# Designing a minibinder for a probable 4-hydroxybenzoyl-CoA thioesterase

The target is a probable 4-hydroxybenzoyl-CoA thioesterase from Lentisphaera.

Target sequence: MKTSSFSKTYIVRLHETDLGGIVHHSNYFHWIEETEYALFDHIGEEVVGEFDESLEGSGWPRSEMNVKFVQPVKFRDEIRVDLSIKRIRSAAIVYQVDMFRLNKDGSEDKVLTGNYTATCCLYDGTFQKPPRVIPIPDSFLVKIAAV

Starting binder: MKEEIIYANTEEEFFEKIYSVLREIAKLIKKGAELDIEADLENGLYRLKLTDPNGDERYIRIILPS

Modelled complex:
Amino acid sequence: MKTSSFSKTYIVRLHETDLGGIVHHSNYFHWIEETEYALFDHIGEEVVGEFDESLEGSGWPRSEMNVKFVQPVKFRDEIRVDLSIKRIRSAAIVYQVDMFRLNKDGSEDKVLTGNYTATCCLYDGTFQKPPRVIPIPDSFLVKIAAV
Amino acid sequence: MKEEIIYANTEEEFFEKIYSVLREIAKLIKKGAELDIEADLENGLYRLKLTDPNGDERYIRIILPS
């Protein structure tokens, strides 16, 4: 917990692989997303805020992602996703992400590394207006920066 | 460039100093500053770079010696 990263593990399932038994790249992004949601749960924050009297809600769309796929992973591999905070701006957080395959002998193989940006936005609950970029709430900023 | 170094004597003090610095920095981020974090908590290292809207950089390093 007091390390520089937040982590979650996954077991690769058959439906996550193609005919060759290799994980389709979209599943890497799903694991990253699930890990980000788990991080929010860990700090007691919601990924999608409740709509207030104005029928507006907050969210964290990913505005940029730069990752390198280092090795393929396959059915039944055990994967650990590590997230850490790289940079905080007034309305955005840049996460460092690293993924590893955990081998039975205790060794680990890096399978993905990179960073991505999540932007703090306010959405219209009617979806009639485009989302607006808004500043990160102070309470969230302090909680997330110390993970 | 300017670097402030803060030493802690215990793990508890190390994290207390990290939180104290972050609370001050939150005010600056609201004013447009950017914060870069470089941490190796296992080795007692927590380094911050704060860039204000003018591009001026400040570094804060918090260290727990072994």

All structures and outcomes here are computed predictions, and none has been tested in an experiment.

## 1. L35Y+I37L

Problem: Does L35Y+I37L, on the binder's second strand, improve complementarity with the target?

Solution: No, predicted binding worsens, and the starting design remains the incumbent. Binder L35 and I37 form backbone hydrogen bonds with target I88 and K86, and rest against target I88 and I85, respectively. The mutant cannot be placed reliably, perhaps because a bulky ring and altered branching fit poorly beside the paired strands.

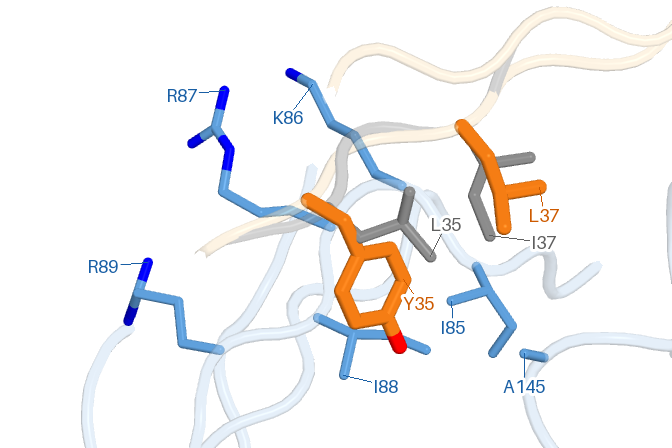
L35Y+I37L is laid onto the earlier pose, with old side chains gray, new ones orange and target residues, including I85, K86 and I88, blue. Only one of the repeated predictions is pictured each time, with dashes for its possible hydrogen bonds; the text goes by what most predictions agree on, which may be fewer bonds.

## 2. L41K+R47H

Problem: How does L41K+R47H change binding?

Solution: It erodes predicted binding. Binder L41, in a loop, touches target S4, while binder R47, on the third strand, has no lasting target contact. The mutant has no convincing bound structure to show which mutation is responsible.

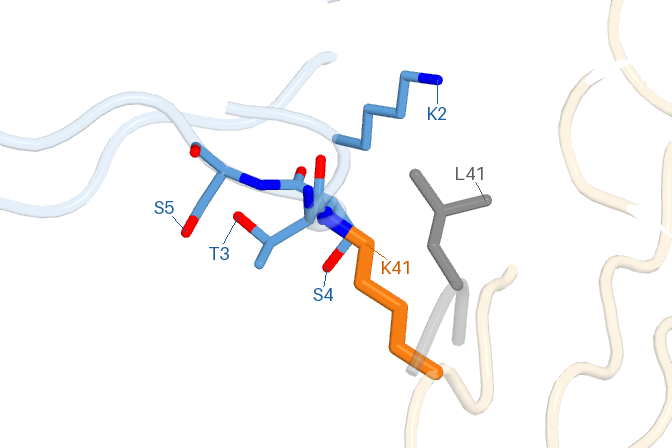
L41K is laid onto the earlier pose near target K2, T3 and S4.

## 3. L22G+L35D

Problem: Does the L22G+L35D mutant gain or lose affinity?

Solution: It is predicted to lose affinity. Binder L22, in the helix, lies against target A145, and binder L35 against target I88. Glycine removes a side chain and tends to loosen helices, while aspartate brings charge to a nonpolar contact. Either could explain why the mutant's placement becomes uncertain.

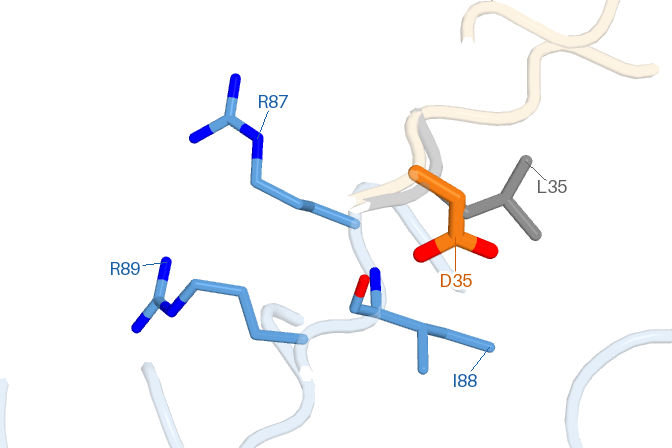
L35D is overlaid on the earlier pose beside target R87, I88 and R89.

## 4. L41M+Y46L

Problem: Should I prioritize L41M+Y46L when choosing binders to make?

Solution: No, expected binding falls. Binder Y46, on the third strand, hydrogen-bonds to the backbone of target A145, which a leucine side chain cannot do. Methionine also replaces the leucine touching target S4. No dependable complex emerges, and either change may contribute.

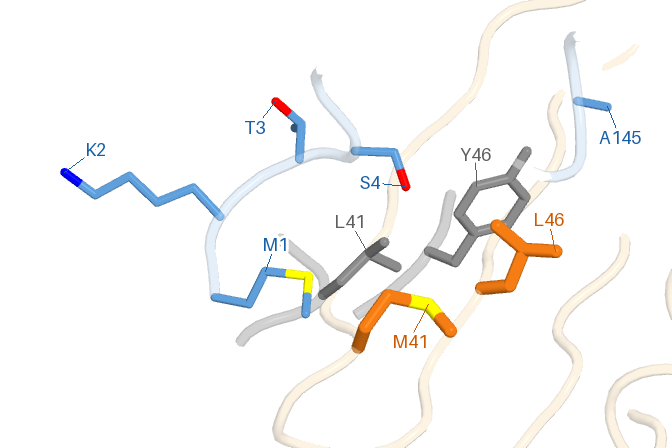
L41M+Y46L appears with target residues including S4 and A145.

## 5. K2I+L41K

Problem: Is the binder improved by K2I+L41K?

Solution: It appears not; modelled binding worsens. Binder K2, on the first strand, makes no persistent target contact, while L41K puts a charge where leucine meets target S4. The mutant's position is too uncertain to reveal a cause.

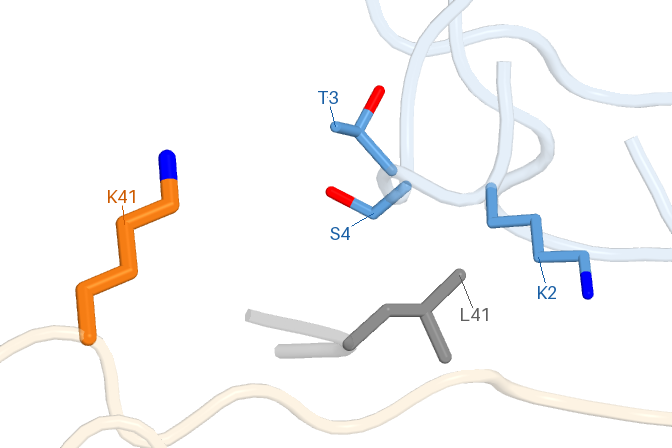
L41K is superimposed on the earlier pose beside target K2, T3 and S4.

## 6. I29V+K30R

Problem: Is I29V+K30R, in the binder's helix, favourable or unfavourable for binding?

Solution: Strongly favourable in the prediction, and this mutant becomes the incumbent. Binder I29 touches target I88, R89, S90 and L141; the smaller valine keeps only R89 and L141. Binder R30 preserves lysine's salt bridge to target D138 and adds a hydrogen bond to the backbone of target I136. Arginine's broad guanidinium group can serve several partners at once and may anchor the helix, though valine could share the credit.

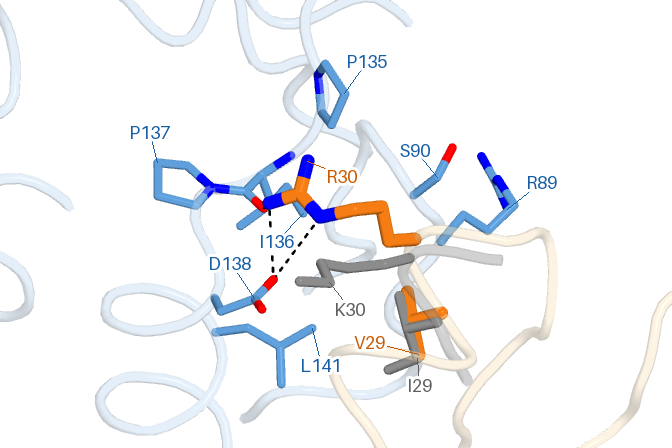
I29V+K30R is shown with target R89, I136, D138 and L141.

## 7. L22M+I37V

Problem: Does L22M+I37V give a better fit at the interface?

Solution: No, predicted binding worsens sharply. In the incumbent, binder L22 contacts target V142, A145 and A146; methionine trades A146 for target L141. Binder V37 keeps the backbone bond to target K86 but loses isoleucine's packing against target I85 and A145. Binder A26 also leaves target L141. New contacts, such as binder F15 with target A146, apparently do not compensate.

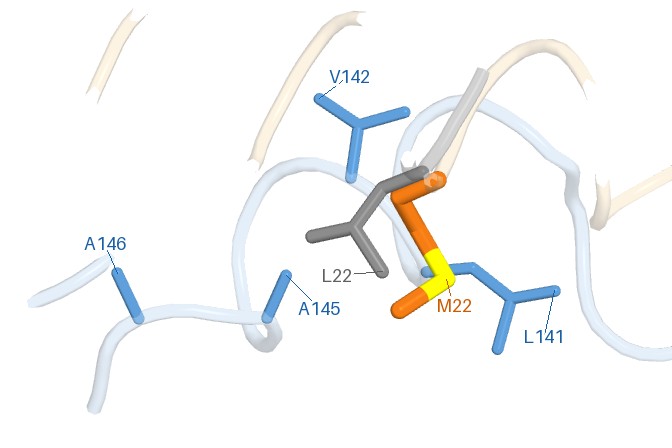
L22M is shown with target L141, V142, A145 and A146.

## 8. L22I+R30H

Problem: Briefly, what does L22I+R30H do to binding?

Solution: It severely erodes computed binding, leaving no reliable bound arrangement. Histidine is shorter than arginine and mostly neutral, so it probably cannot maintain the links to target I136 and D138. Isoleucine, branched close to the backbone, may also sit less well than leucine against target V142, A145 and A146.

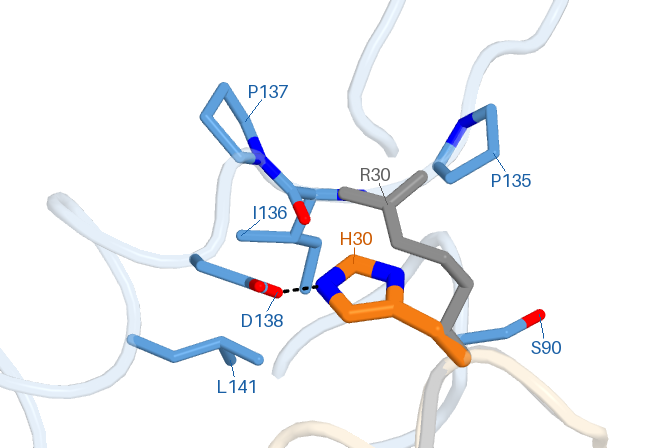
R30H appears with target P135, I136 and D138.

## 9. R30S+E34D

Problem: Does affinity rise or fall with R30S+E34D?

Solution: Predicted affinity falls steeply. Binder E34, on the second strand, forms a salt bridge with target R87 and touches target R89. Aspartate keeps the charge with less reach, while serine has neither the charge nor the length arginine uses at target D138 and I136. Both shortenings may help explain why the mutant finds no clear placement.

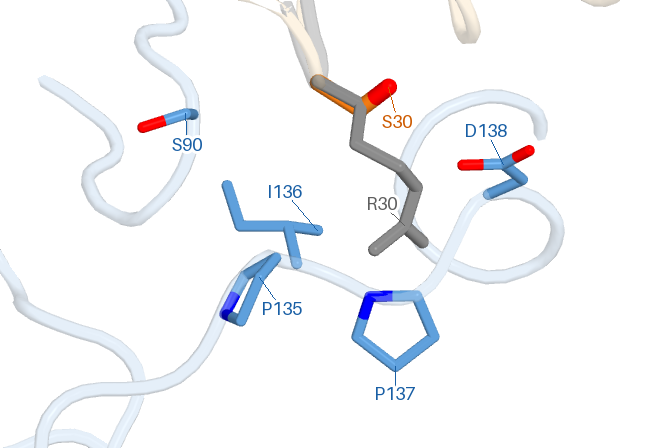
R30S is laid onto the earlier pose near target I136 and D138.

## 10. Y19D+R30L

Problem: Does Y19D+R30L deserve priority for testing?

Solution: No, expected binding drops greatly, and the complex is poorly defined. Binder Y19, in the helix, covers target V142 and A146, a nonpolar patch unlikely to suit aspartate. Leucine at binder position 30 cannot reproduce arginine's polar bonds to target I136 and D138.

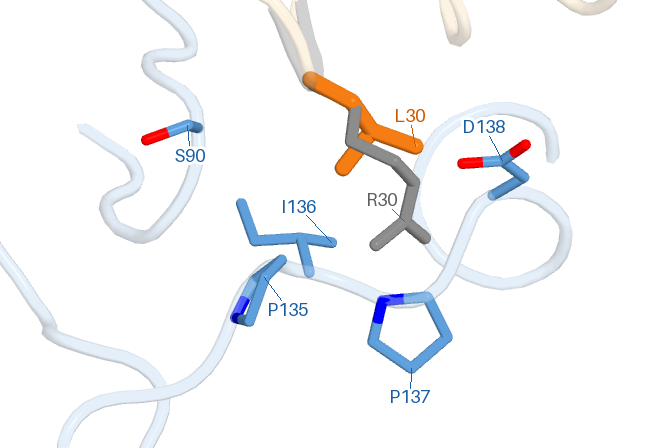
R30L is overlaid on the earlier pose beside target I136 and D138.

## 11. E38D+E42K

Problem: Does E38D+E42K make this a better binder?

Solution: It appears so; predicted binding improves, and both mutations join the incumbent. Binder E38, on the second strand, touches target M1, whereas aspartate has no steady partner. In the binder's loop, E42K exchanges a salt bridge with target K2 for packing against target M1. Binder E34 gains packing against target R87, but binder A39 and L41 lose backbone hydrogen bonds to target S4, and binder D40 leaves target K2. These contacts do not readily explain the gain.

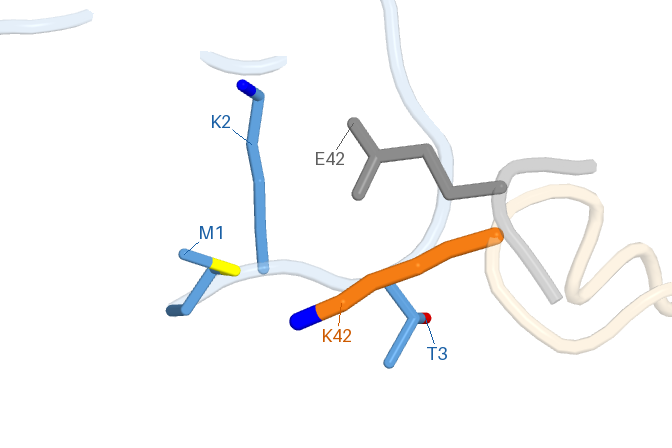
E42K is shown with target M1, K2 and T3.

## 12. L35D+D36Q

Problem: Would L35D+D36Q favour or disfavour binding?

Solution: It strongly disfavours modelled binding, and no trustworthy complex results. Binder L35 meets nonpolar target I88, while its neighbour D36 forms a salt bridge with target R87. The mutations put charge at the nonpolar position and remove it from the charged one, probably mismatching both.

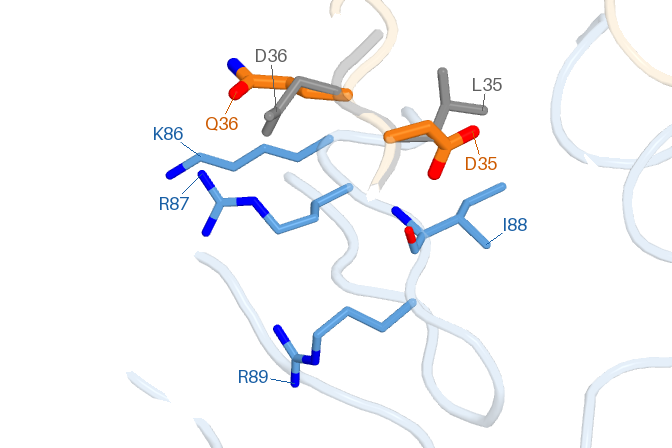
L35D+D36Q is laid onto the earlier pose beside target R87 and I88.

## 13. A26N+V29I

Problem: Does A26N+V29I make the surfaces more complementary?

Solution: No, predicted binding is far worse. Binder A26 nestles against target D138 and L141, and binder V29 against target R89 and L141. Both helix side chains grow, so crowding may explain the mutant's uncertain placement. The starting design docks with isoleucine at position 29, which casts suspicion on asparagine without isolating it.

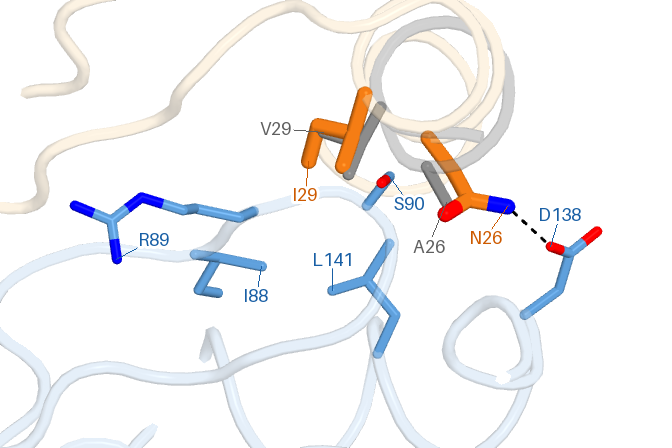
A26N+V29I appears with target R89, D138 and L141.

## 14. R23Q+L41K

Problem: In short, how does R23Q+L41K affect binding?

Solution: It greatly erodes predicted binding. Binder R23, in the helix, only grazes target V142, and binder L41 brushes target T3, S4, A146 and V147. Such faint contacts do not explain why the mutant has no settled position.

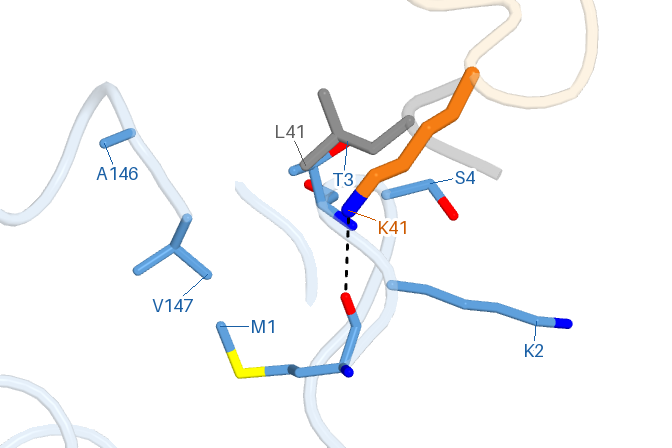
L41K is shown with target T3, S4, A146 and V147.

## 15. L22I+L35A

Problem: Is affinity gained or lost with L22I+L35A?

Solution: Much of the predicted affinity is lost. Binder A35 retains the backbone bond to target I88 but no longer packs against it. Binder I22, like methionine earlier, trades target A146 for L141, while binder A26 and V29 lose contact with target L141. Binder I37 now reaches target I88, among other new contacts, but the rearranged packing seems a poor substitute.

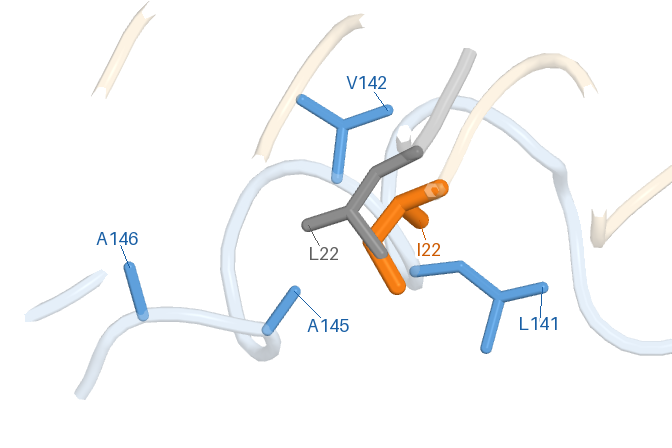
L22I appears beside target L141, V142, A145 and A146.

## 16. Y46F+R47Y

Problem: Should Y46F+R47Y be among the first binders I make?

Solution: No, expected binding falls sharply, with no credible bound structure. Phenylalanine keeps the ring of binder Y46 but lacks the hydroxyl, suggesting that the hydrogen bond to the backbone of target A145 matters. Binder R47 has no stable target contact, yet replacing it could contribute indirectly.

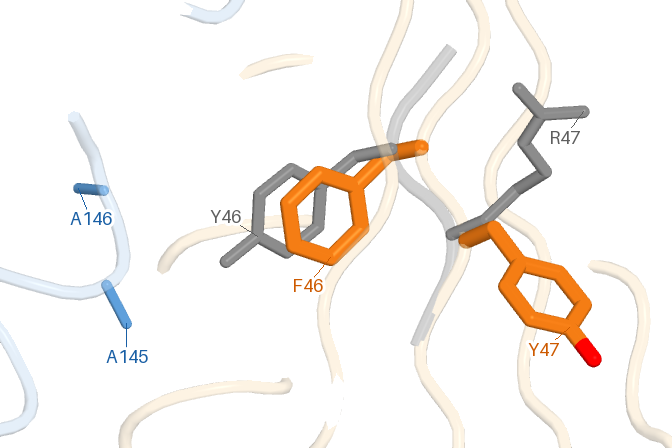
Y46F+R47Y is shown with target A145 and A146.

## 17. F15E+L41K

Problem: Is F15E+L41K an improvement?

Solution: It appears so; computed binding rises, and this mutant becomes the incumbent. Where leucine only brushes the target, binder K41 hydrogen-bonds through its own backbone to target S4 and also bonds to the backbone of target A146. Binder I18 gains contact with target A146, while helix position 15 has no steady target contact before or after. Lysine's long, amine-tipped side chain may suit backbone oxygens near the target's C-terminus. However, L41K also occurs in losing mutants 2, 5 and 14, so any benefit seems to depend on context, and F15E may matter.

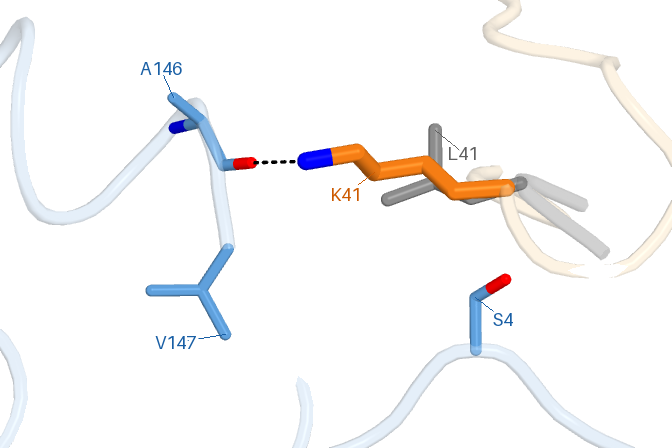
L41K appears with target S4, A146 and V147.

## 18. R30H+L35F

Problem: Is R30H+L35F favourable or unfavourable?

Solution: Highly unfavourable for predicted binding. Binder F35 keeps leucine's contacts with target I88 and also reaches target L141 and A145. However, binder H30 loses arginine's bonds to target I136 and D138, and binder E34 loses its salt bridge with target R87. The extra nonpolar packing apparently cannot replace these polar links.

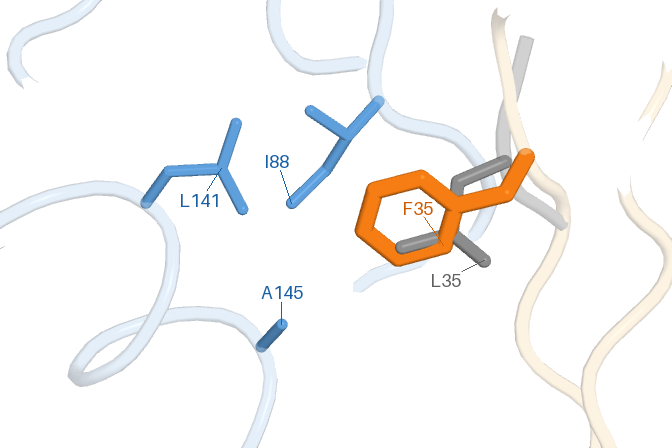
L35F is shown with target I88, L141 and A145.

## 19. D40W+Y46R

Problem: Does D40W+Y46R improve complementarity at the interface?

Solution: No, modelled binding worsens. On the binder's second strand, D40W exchanges a backbone hydrogen bond to target S4 for packing against target M1. Binder R46 keeps the bond to the backbone of target A145 and adds bonding and packing with target A146. Meanwhile, binder I18 leaves target A146 and binder K41 loses its bond to target S4. These losses may outweigh the additions.

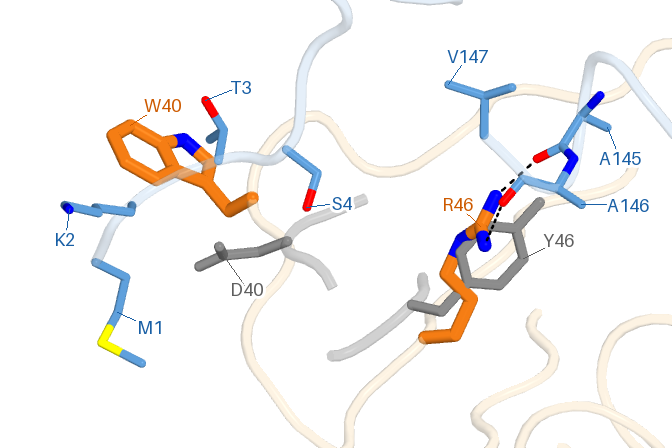
D40W+Y46R appears with target M1, S4, A145 and A146.

## What this target wants from a binder

The best design is mutant 17, which carries F15E+I29V+K30R+E38D+L41K+E42K and is predicted to bind far better than the starting binder.

Final sequence: MKEEIIYANTEEEFEEKIYSVLREIAKLVRKGAELDIDADKKNGLYRLKLTDPNGDERYIRIILPS

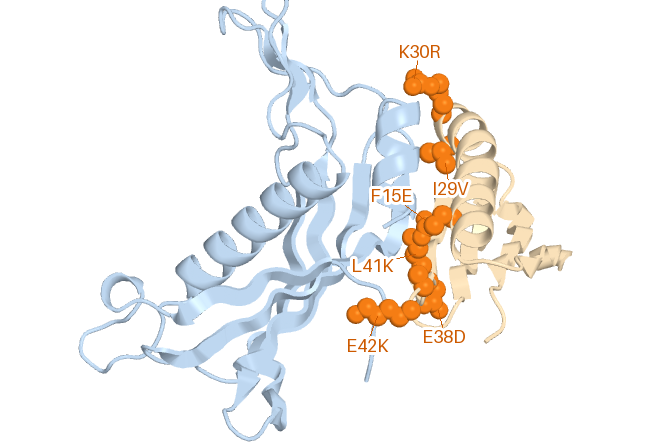
The whole final complex is shown with the target pale blue, the binder pale orange and side chains that differ from the start as orange spheres.

The predictions favour a binder that pairs a strand with the target's strand at I85 to R89 and lays a helix against target D138 to A146. Because the mutations come in pairs, preferences at single positions are inferences.

On the binder's strand, they favour aliphatic L35 and I37 against target I88 and I85, alternating with acidic E34 and D36 beside target R87. On the binder's helix, I18, Y19 and L22 cover the nonpolar patch of target V142, A145 and A146, while compact A26 and V29 meet target L141. Binder position 30 appears best served by arginine, which reaches both target D138 and the backbone of target I136.

Near the target's chain ends, the predictions favour hydrogen bonding: binder Y46 to the backbone of target A145, the backbone of binder residues 39 to 41 to target S4 and, in the final sequence context, binder K41 to the backbone of target A146.

They argue against putting acids at binder positions 19 or 35, reshaping the side chains at 22, 35 or 37, enlarging those at 26 and 29, and removing the positive charge at 30 or the hydrogen-bond donor at 46. Even a mutant that gains new contacts can be predicted to bind worse when it gives up established ones.